Engineer: The target is an HTH arsR-type domain-containing protein from Nitrososphaera, possibly just one domain of it.
Target sequence: MKGTLDSITASSKWIEQTLSSKVRIRILVFLAANRGRAFSRYKISSATNVSAKEVSKHMKILVEAKLVKTVSGGVMLYSFDEGELALLFAEFLRRCVS
Starting minibinder: SKSLKEIALAILSKKIHIAVYILKAILSDEEEEDEELEEVAEFIKEMADSGSKEEAEKAMEILEEIFKQLLKEIQ

The two are predicted to dock like this:
Amino acid sequence: MKGTLDSITASSKWIEQTLSSKVRIRILVFLAANRGRAFSRYKISSATNVSAKEVSKHMKILVEAKLVKTVSGGVMLYSFDEGELALLFAEFLRRCVS
Amino acid sequence: SKSLKEIALAILSKKIHIAVYILKAILSDEEEEDEELEEVAEFIKEMADSGSKEEAEKAMEILEEIFKQLLKEIQ
């Protein structure tokens, strides 16, 4: 356990090796920064430089985790979730940036 | 009834558990389980649940460092 903690605190390579995490957190941060607004996968795609297909893949994961919610039944739109978990995460992100 | 110190520790522990949940959701691989991530997540949660304010504060510092590094990667 001590060695695992040292690995976490000493190096970012473990995190960098997870390419999916880079894309997923980029999308999540975009939505959190635009809280209260809803976007199509195509607008998210252009804003984050992620293909619309990849956006859809990550949206499924983020919706299941309750970090993102779907809006509208006619055209699928996504928004940062307004539940307790998502709001606590938004506060935590603000602390990490400042 | 609980003291203010016990209430503050419970709130911190809850925040740590939520942050670990989110970290796992962000870093999870659909096709491959990450045993190192699971081990790290469990260790951080054990620190949060230890009953020690010092251990819980260390757990939060570790999580903050992890998320700061993730945020650097997205620029």

Analyst: All structures and binding outcomes here are computed predictions, with nothing measured in an assay.

Engineer: Predict what E39->R and K68->G together do to target engagement.

Analyst: Engagement is predicted to weaken, with no reliable placement on the target. The binder's E39, in helix 2, has no steady contact, while its K68, in helix 3, rests against target C96. Glycine removes that side chain and may loosen the helix, though the arginine could also contribute. The starting design remains the reference.

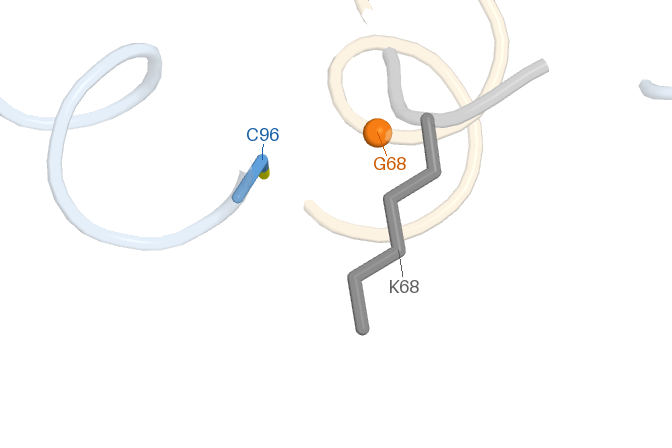
K68->G beside target C96, with the old side chain gray, the new one orange and target residues blue. These views use one predicted model apiece and draw its polar contacts as dashes; the text follows the consensus of the predictions, so the two can differ.

Engineer: What do L27->M and E64->D do to affinity?

Analyst: They leave predicted affinity about where it is, so neither is kept. The binder's L27, ending helix 1, touches target S21; the longer methionine also reaches W14, I15 and T18. In helix 3, D64 preserves the glutamate's packing on target F92 and salt bridge to R95. Binder L71 gains target I25 while binder I62 loses target L5, so gains and losses may cancel.

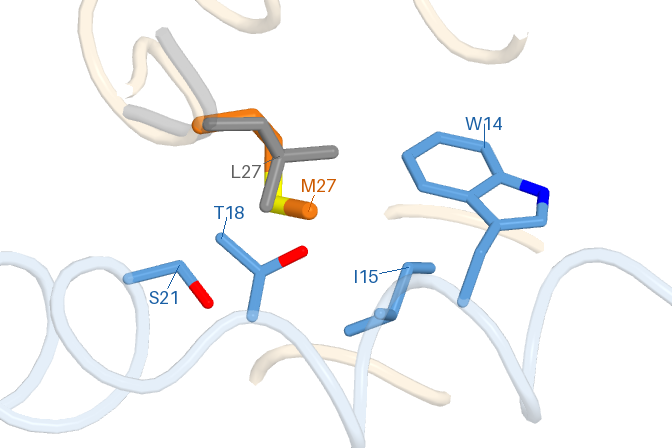
L27->M with target W14, I15, T18 and S21.

Engineer: If S28->F were built, would it beat the reference?

Analyst: Probably not; it is predicted to fall short. The binder's S28, in the loop after helix 1, hydrogen-bonds through its backbone to target R24. Phenylalanine has the same backbone atoms, yet the variant finds no dependable pose, perhaps because the ring crowds the turn.

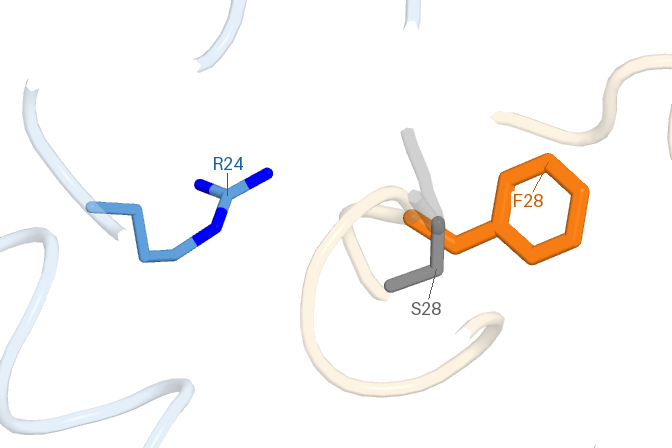
S28->F beside target R24.

Engineer: How should K14->E affect engagement?

Analyst: Expect weaker engagement, with the binding pose uncertain. The binder's K14, in helix 1, forms a salt bridge with target E84. Reversing the charge plausibly turns that attraction into repulsion.

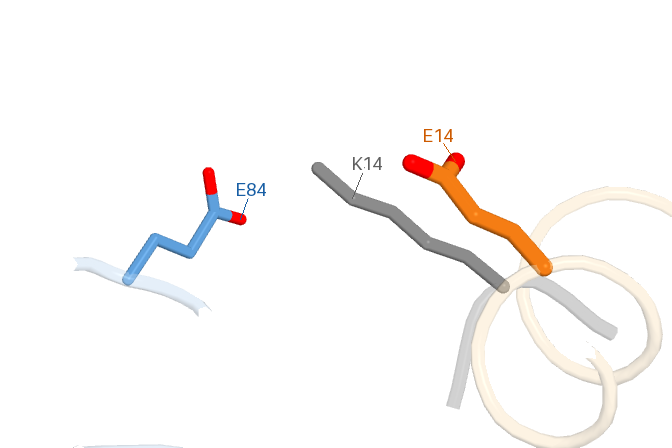
K14->E beside target E84.

Engineer: What happens to affinity with I22->T?

Analyst: Predicted affinity drops, and the binder no longer docks convincingly. Its I22, in helix 1, nestles against target L67, L85 and F89. Threonine is smaller and brings a hydroxyl to that oily patch, likely a poor fit on both grounds.

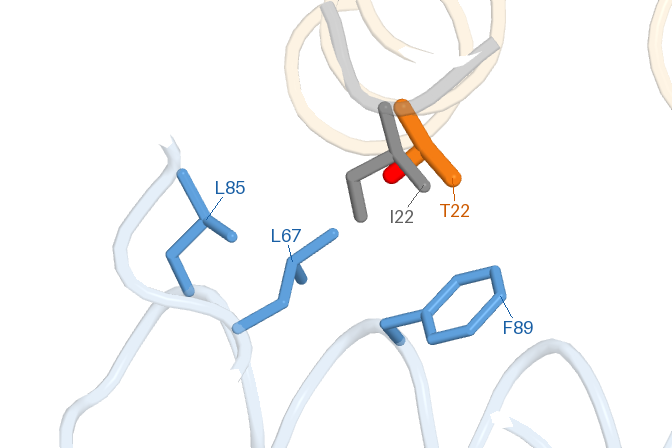
I22->T laid onto the earlier design's pose, with target L67, L85 and F89.

Engineer: Would a variant with L37->I and E64->L outperform the reference?

Analyst: Probably not; it is modelled as worse, with no clear pose. The binder's L37, in helix 2, lies against target W14, and isoleucine's branching could disturb that fit. Leucine at binder position 64 cannot form the salt bridge to target R95 that both glutamate and aspartate make. Either change could be responsible.

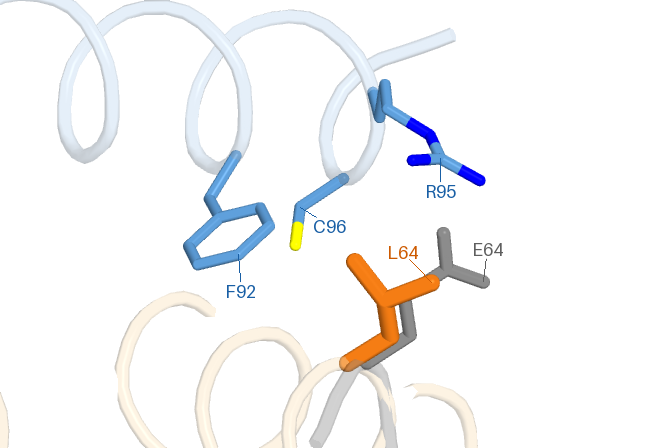
E64->L with target F92, R95 and C96.

Engineer: Predict the consequence of I26->V with L27->K.

Analyst: Probably weaker engagement, as the model cannot settle on a placement. The binder's I26, in helix 1, packs against target I25, L28 and F89, and its backbone bonds to R24. Valine offers less nonpolar bulk, while lysine replaces the leucine touching target S21 with a positive charge near R24. Both could hurt, and their effects cannot be separated.

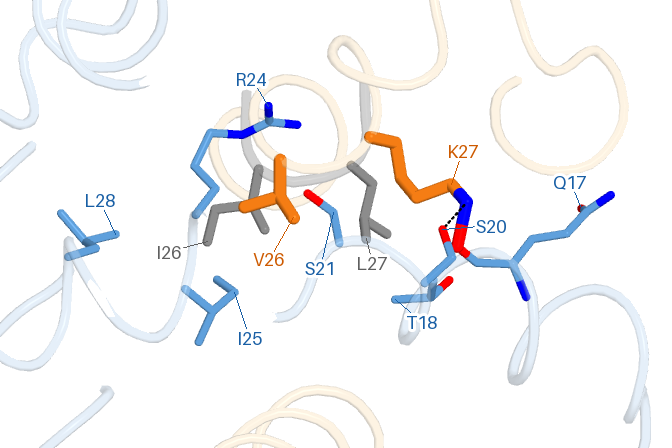
I26->V and L27->K with target residues including S21, R24, I25 and L28.

Engineer: What does L71->D do to affinity?

Analyst: It reduces predicted affinity and leaves the pose in doubt. The binder's L71, in helix 3, meets target L93. Aspartate would put a charge against a hydrophobic surface, where losing its surrounding water is probably costly.

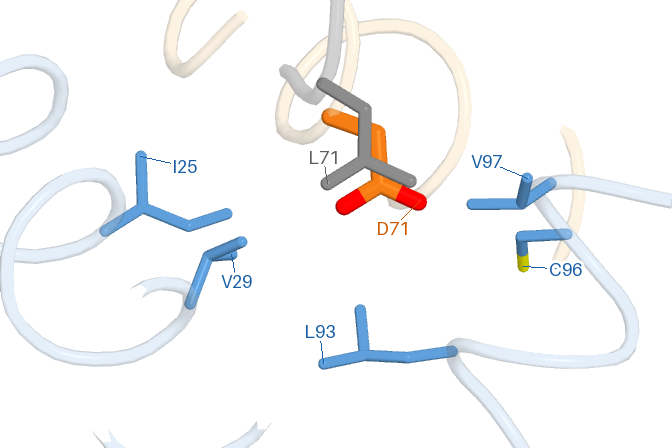
L71->D laid onto the earlier design's pose, with target I25, V29, L93, C96 and V97.

Engineer: Would I74->V bind better than the reference?

Analyst: Probably not; they come out even in the prediction. The binder's I74, near the end of helix 3, touches target K22, I25, R26 and V29. Valine retains I25 and R26, and binder V40 picks up target W14. This end seems to tolerate a smaller nonpolar residue, but the reference stands.

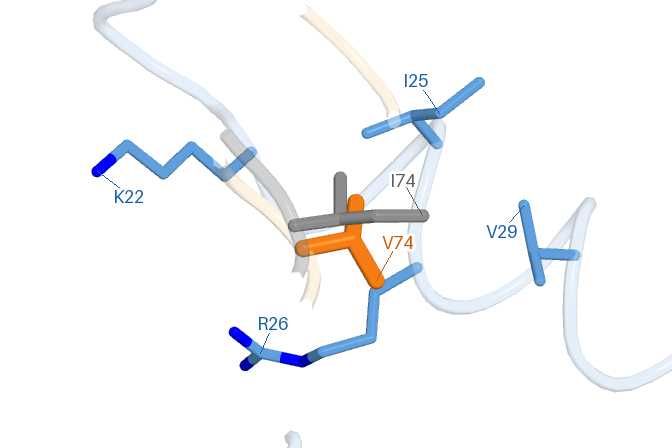
I74->V with target K22, I25, R26 and V29.

Engineer: What is your forecast for E36->L?

Analyst: Weaker predicted engagement, without a trustworthy pose. The binder's E36, in helix 2, leans on target W14. Leucine might seem a natural partner for tryptophan, so that contact does not explain the loss.

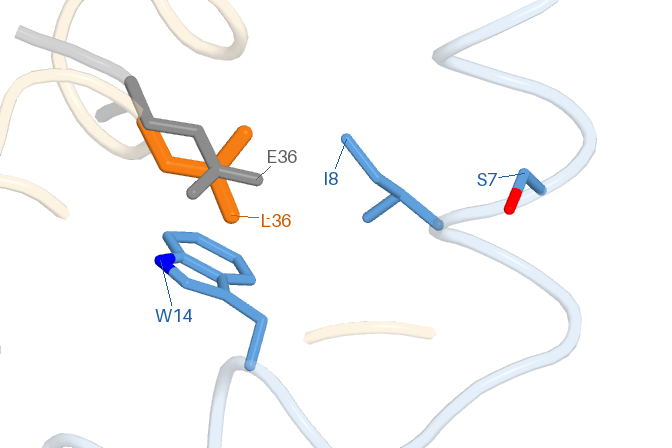
E36->L with target S7, I8 and W14.

Engineer: How does E39->W affect affinity?

Analyst: Predicted affinity is essentially unchanged, so the change is not kept. The binder's glutamate has no steady partner, and tryptophan only grazes target I8. Binder V40 shifts from target I8 to W14, and binder F67 loses target F92. Position 39 seems too peripheral for this bulk to help.

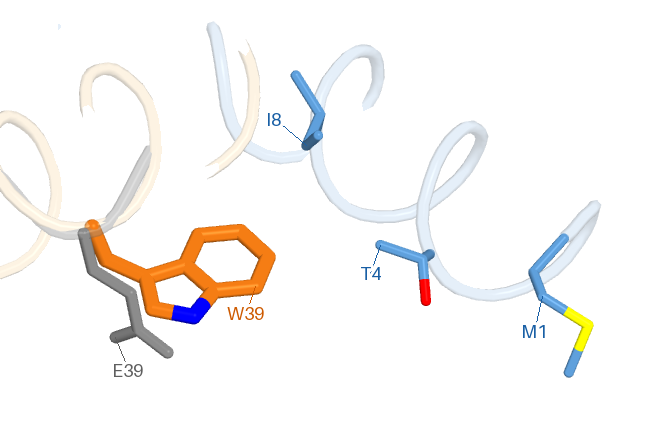
E39->W with target M1, T4 and I8.

Engineer: If L37->Y were made, would it beat the reference?

Analyst: Probably not; it is computed to bind less well, with no settled pose. Tyrosine replaces the binder leucine that meets target W14. The variant containing isoleucine here also fell short, so leucine's shape may matter, although only tyrosine is tested alone.

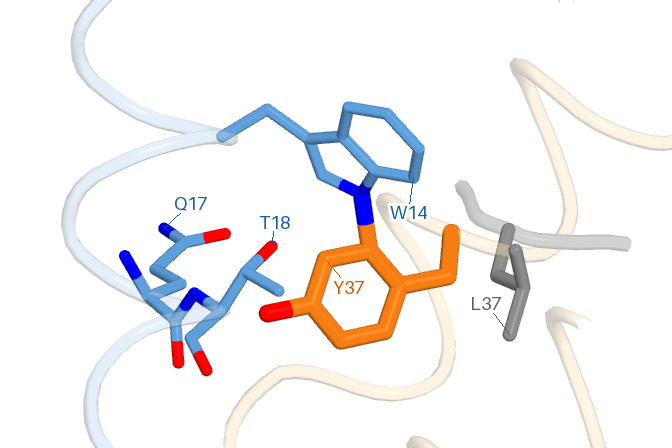
L37->Y with target W14, Q17 and T18.

Engineer: Predict the effect of K14->M together with L27->F.

Analyst: Probably weaker engagement, and the docking becomes uncertain. Methionine cannot make the binder's salt bridge to target E84, a loss it shares with K14->E. Phenylalanine also brings a rigid ring to where leucine touched target S21, so the missing charge is only one possible cause.

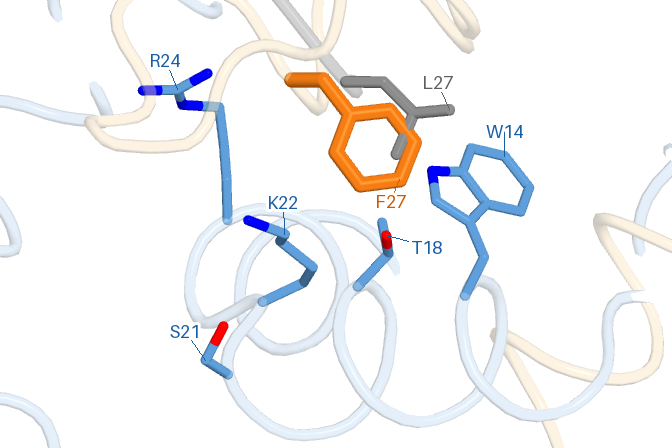
L27->F with target W14, T18, S21, K22 and R24.

Engineer: What do I26->S and I62->A do to affinity?

Analyst: They lower predicted affinity, and no convincing pose emerges. Serine strips away the binder's nonpolar bulk against target I25, L28 and F89, while alanine shortens the helix 3 side chain touching target L5. Lost packing is a reasonable explanation, but neither change is isolated.

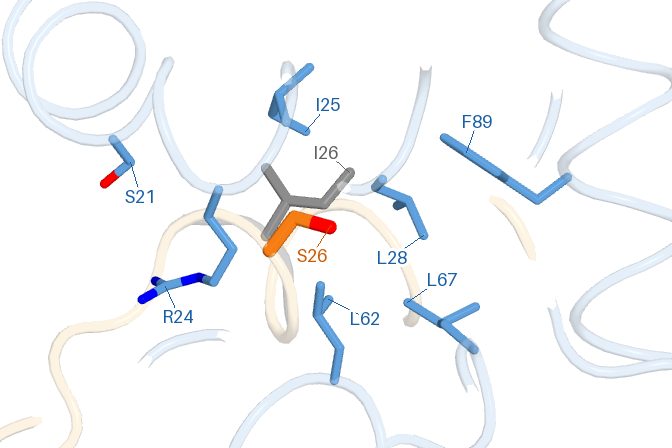
I26->S with target residues including R24, I25, L28 and F89.

Engineer: Would I18->M outdo the reference?

Analyst: Most likely yes, by a large predicted margin. The binder's I18, in helix 1, touches target L85; methionine keeps that contact and extends to E84 and L88. Binder K15 now packs against target L88 and forms a salt bridge with E91, though it also nears the like-charged R95. Binder E30 loses target I61. The longer, flexible side chain appears to seat helix 1 better against the target's helix. This variant becomes the reference.

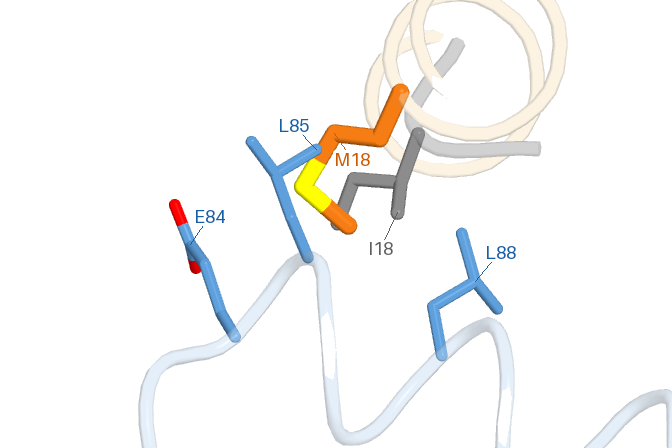
I18->M with target E84, L85 and L88.

Engineer: On that reference, what should S28->G do to engagement?

Analyst: Probably nothing appreciable. Glycine keeps the binder's backbone hydrogen bond to target R24, so the serine side chain looks dispensable in this setting. With no predicted gain, serine stays.

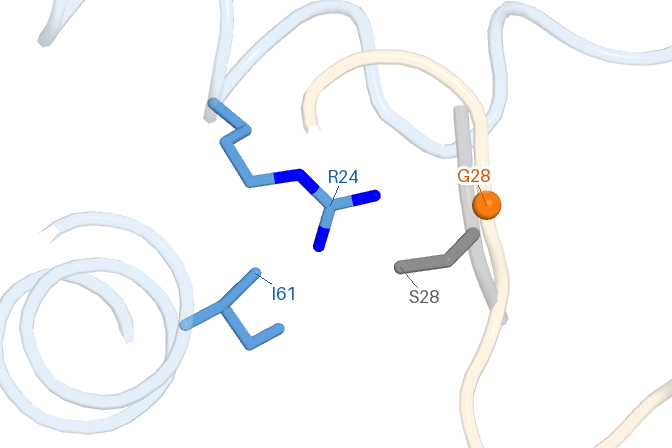
S28->G with target R24 and I61.

Engineer: What do L27->M and E64->D do to affinity with M18 in place?

Analyst: They raise predicted affinity, and this variant becomes the reference. The binder's L27 only brushes target S21 and R24 here, whereas methionine packs against I15. D64 keeps the salt bridge to target R95 but gives up F92. Binder I26 loses target L28 and F89, and binder L71 loses target I25, so the contacts do not fully explain the gain. Neither change can be credited alone. The pair was neutral earlier, which suggests its benefit depends on M18.

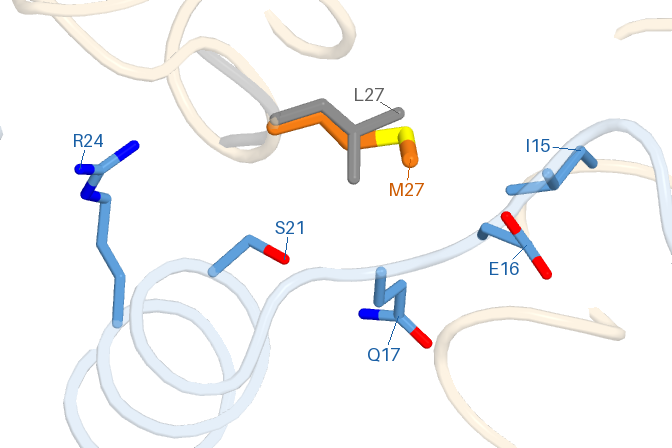
L27->M with target I15, E16, Q17, S21 and R24.

Engineer: Would S28->G beat this reference?

Analyst: Probably not; it is predicted to fall far short, with no reliable pose. The binder's S28 still bonds to target R24 through its backbone, as glycine did before, so that contact cannot explain the difference. Perhaps a floppier loop is harder to tolerate alongside M27 and D64. Serine stays.

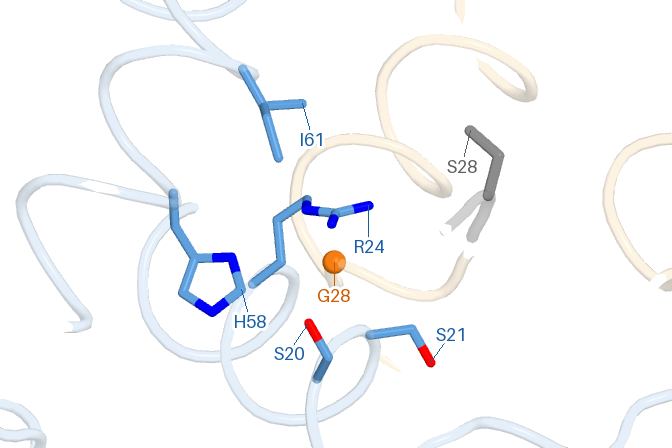
S28->G laid onto the earlier design's pose, with target S20, S21, R24, H58 and I61.

Engineer: Which design is best overall?

Analyst: The one carrying I18->M, L27->M and E64->D. It is predicted to bind far better than the start, with a confidently modelled interface.
Final sequence: SKSLKEIALAILSKKIHMAVYILKAIMSDEEEEDEELEEVAEFIKEMADSGSKEEAEKAMEILDEIFKQLLKEIQ

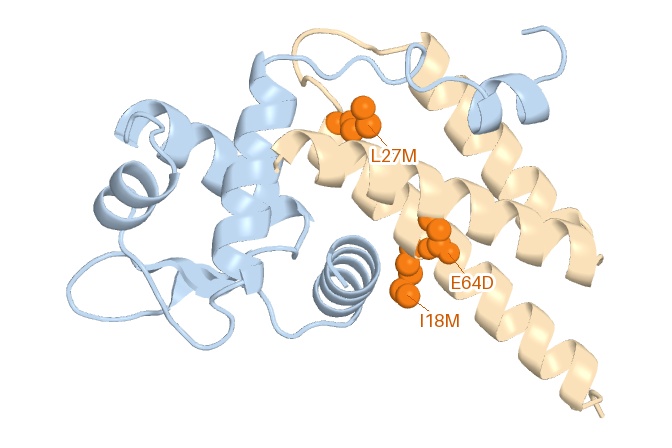
The final complex, with the target pale blue, the binder pale orange and side chains that differ from the start as orange spheres.

Engineer: What does this target want from a binder?

Analyst: The predictions favor broad nonpolar packing flanked by matched charges. In binder helix 1, they favor methionine at 18 against target E84, L85 and L88, isoleucine at 22 against L67, L85, L88 and F89, and a positive K14 facing E84. Binder K15 pairs with target E91. Flexible M27 against target I15 and acidic D64 opposite target R95 are favored together once M18 is present.

Binder helix 3 supplies hydrophobic F67 and L71 to the patch around target F89, F92 and L93, while position 74 accepts isoleucine or valine. In helix 2, binder V40 and F43 cover target I8, and E36 and L37 are best retained. The backbones of binder A25, I26 and S28 hold target R24, with serine the safest choice tried at 28.

The predictions disfavor reversing the charge at binder position 14, polar replacements at 22 or 71, and aromatic rings at 28 or 37. Shrinking I26 also looks risky, though it is only tested alongside other changes. A change that is neutral in one design may help or harm in the next, so it needs checking again whenever the reference changes.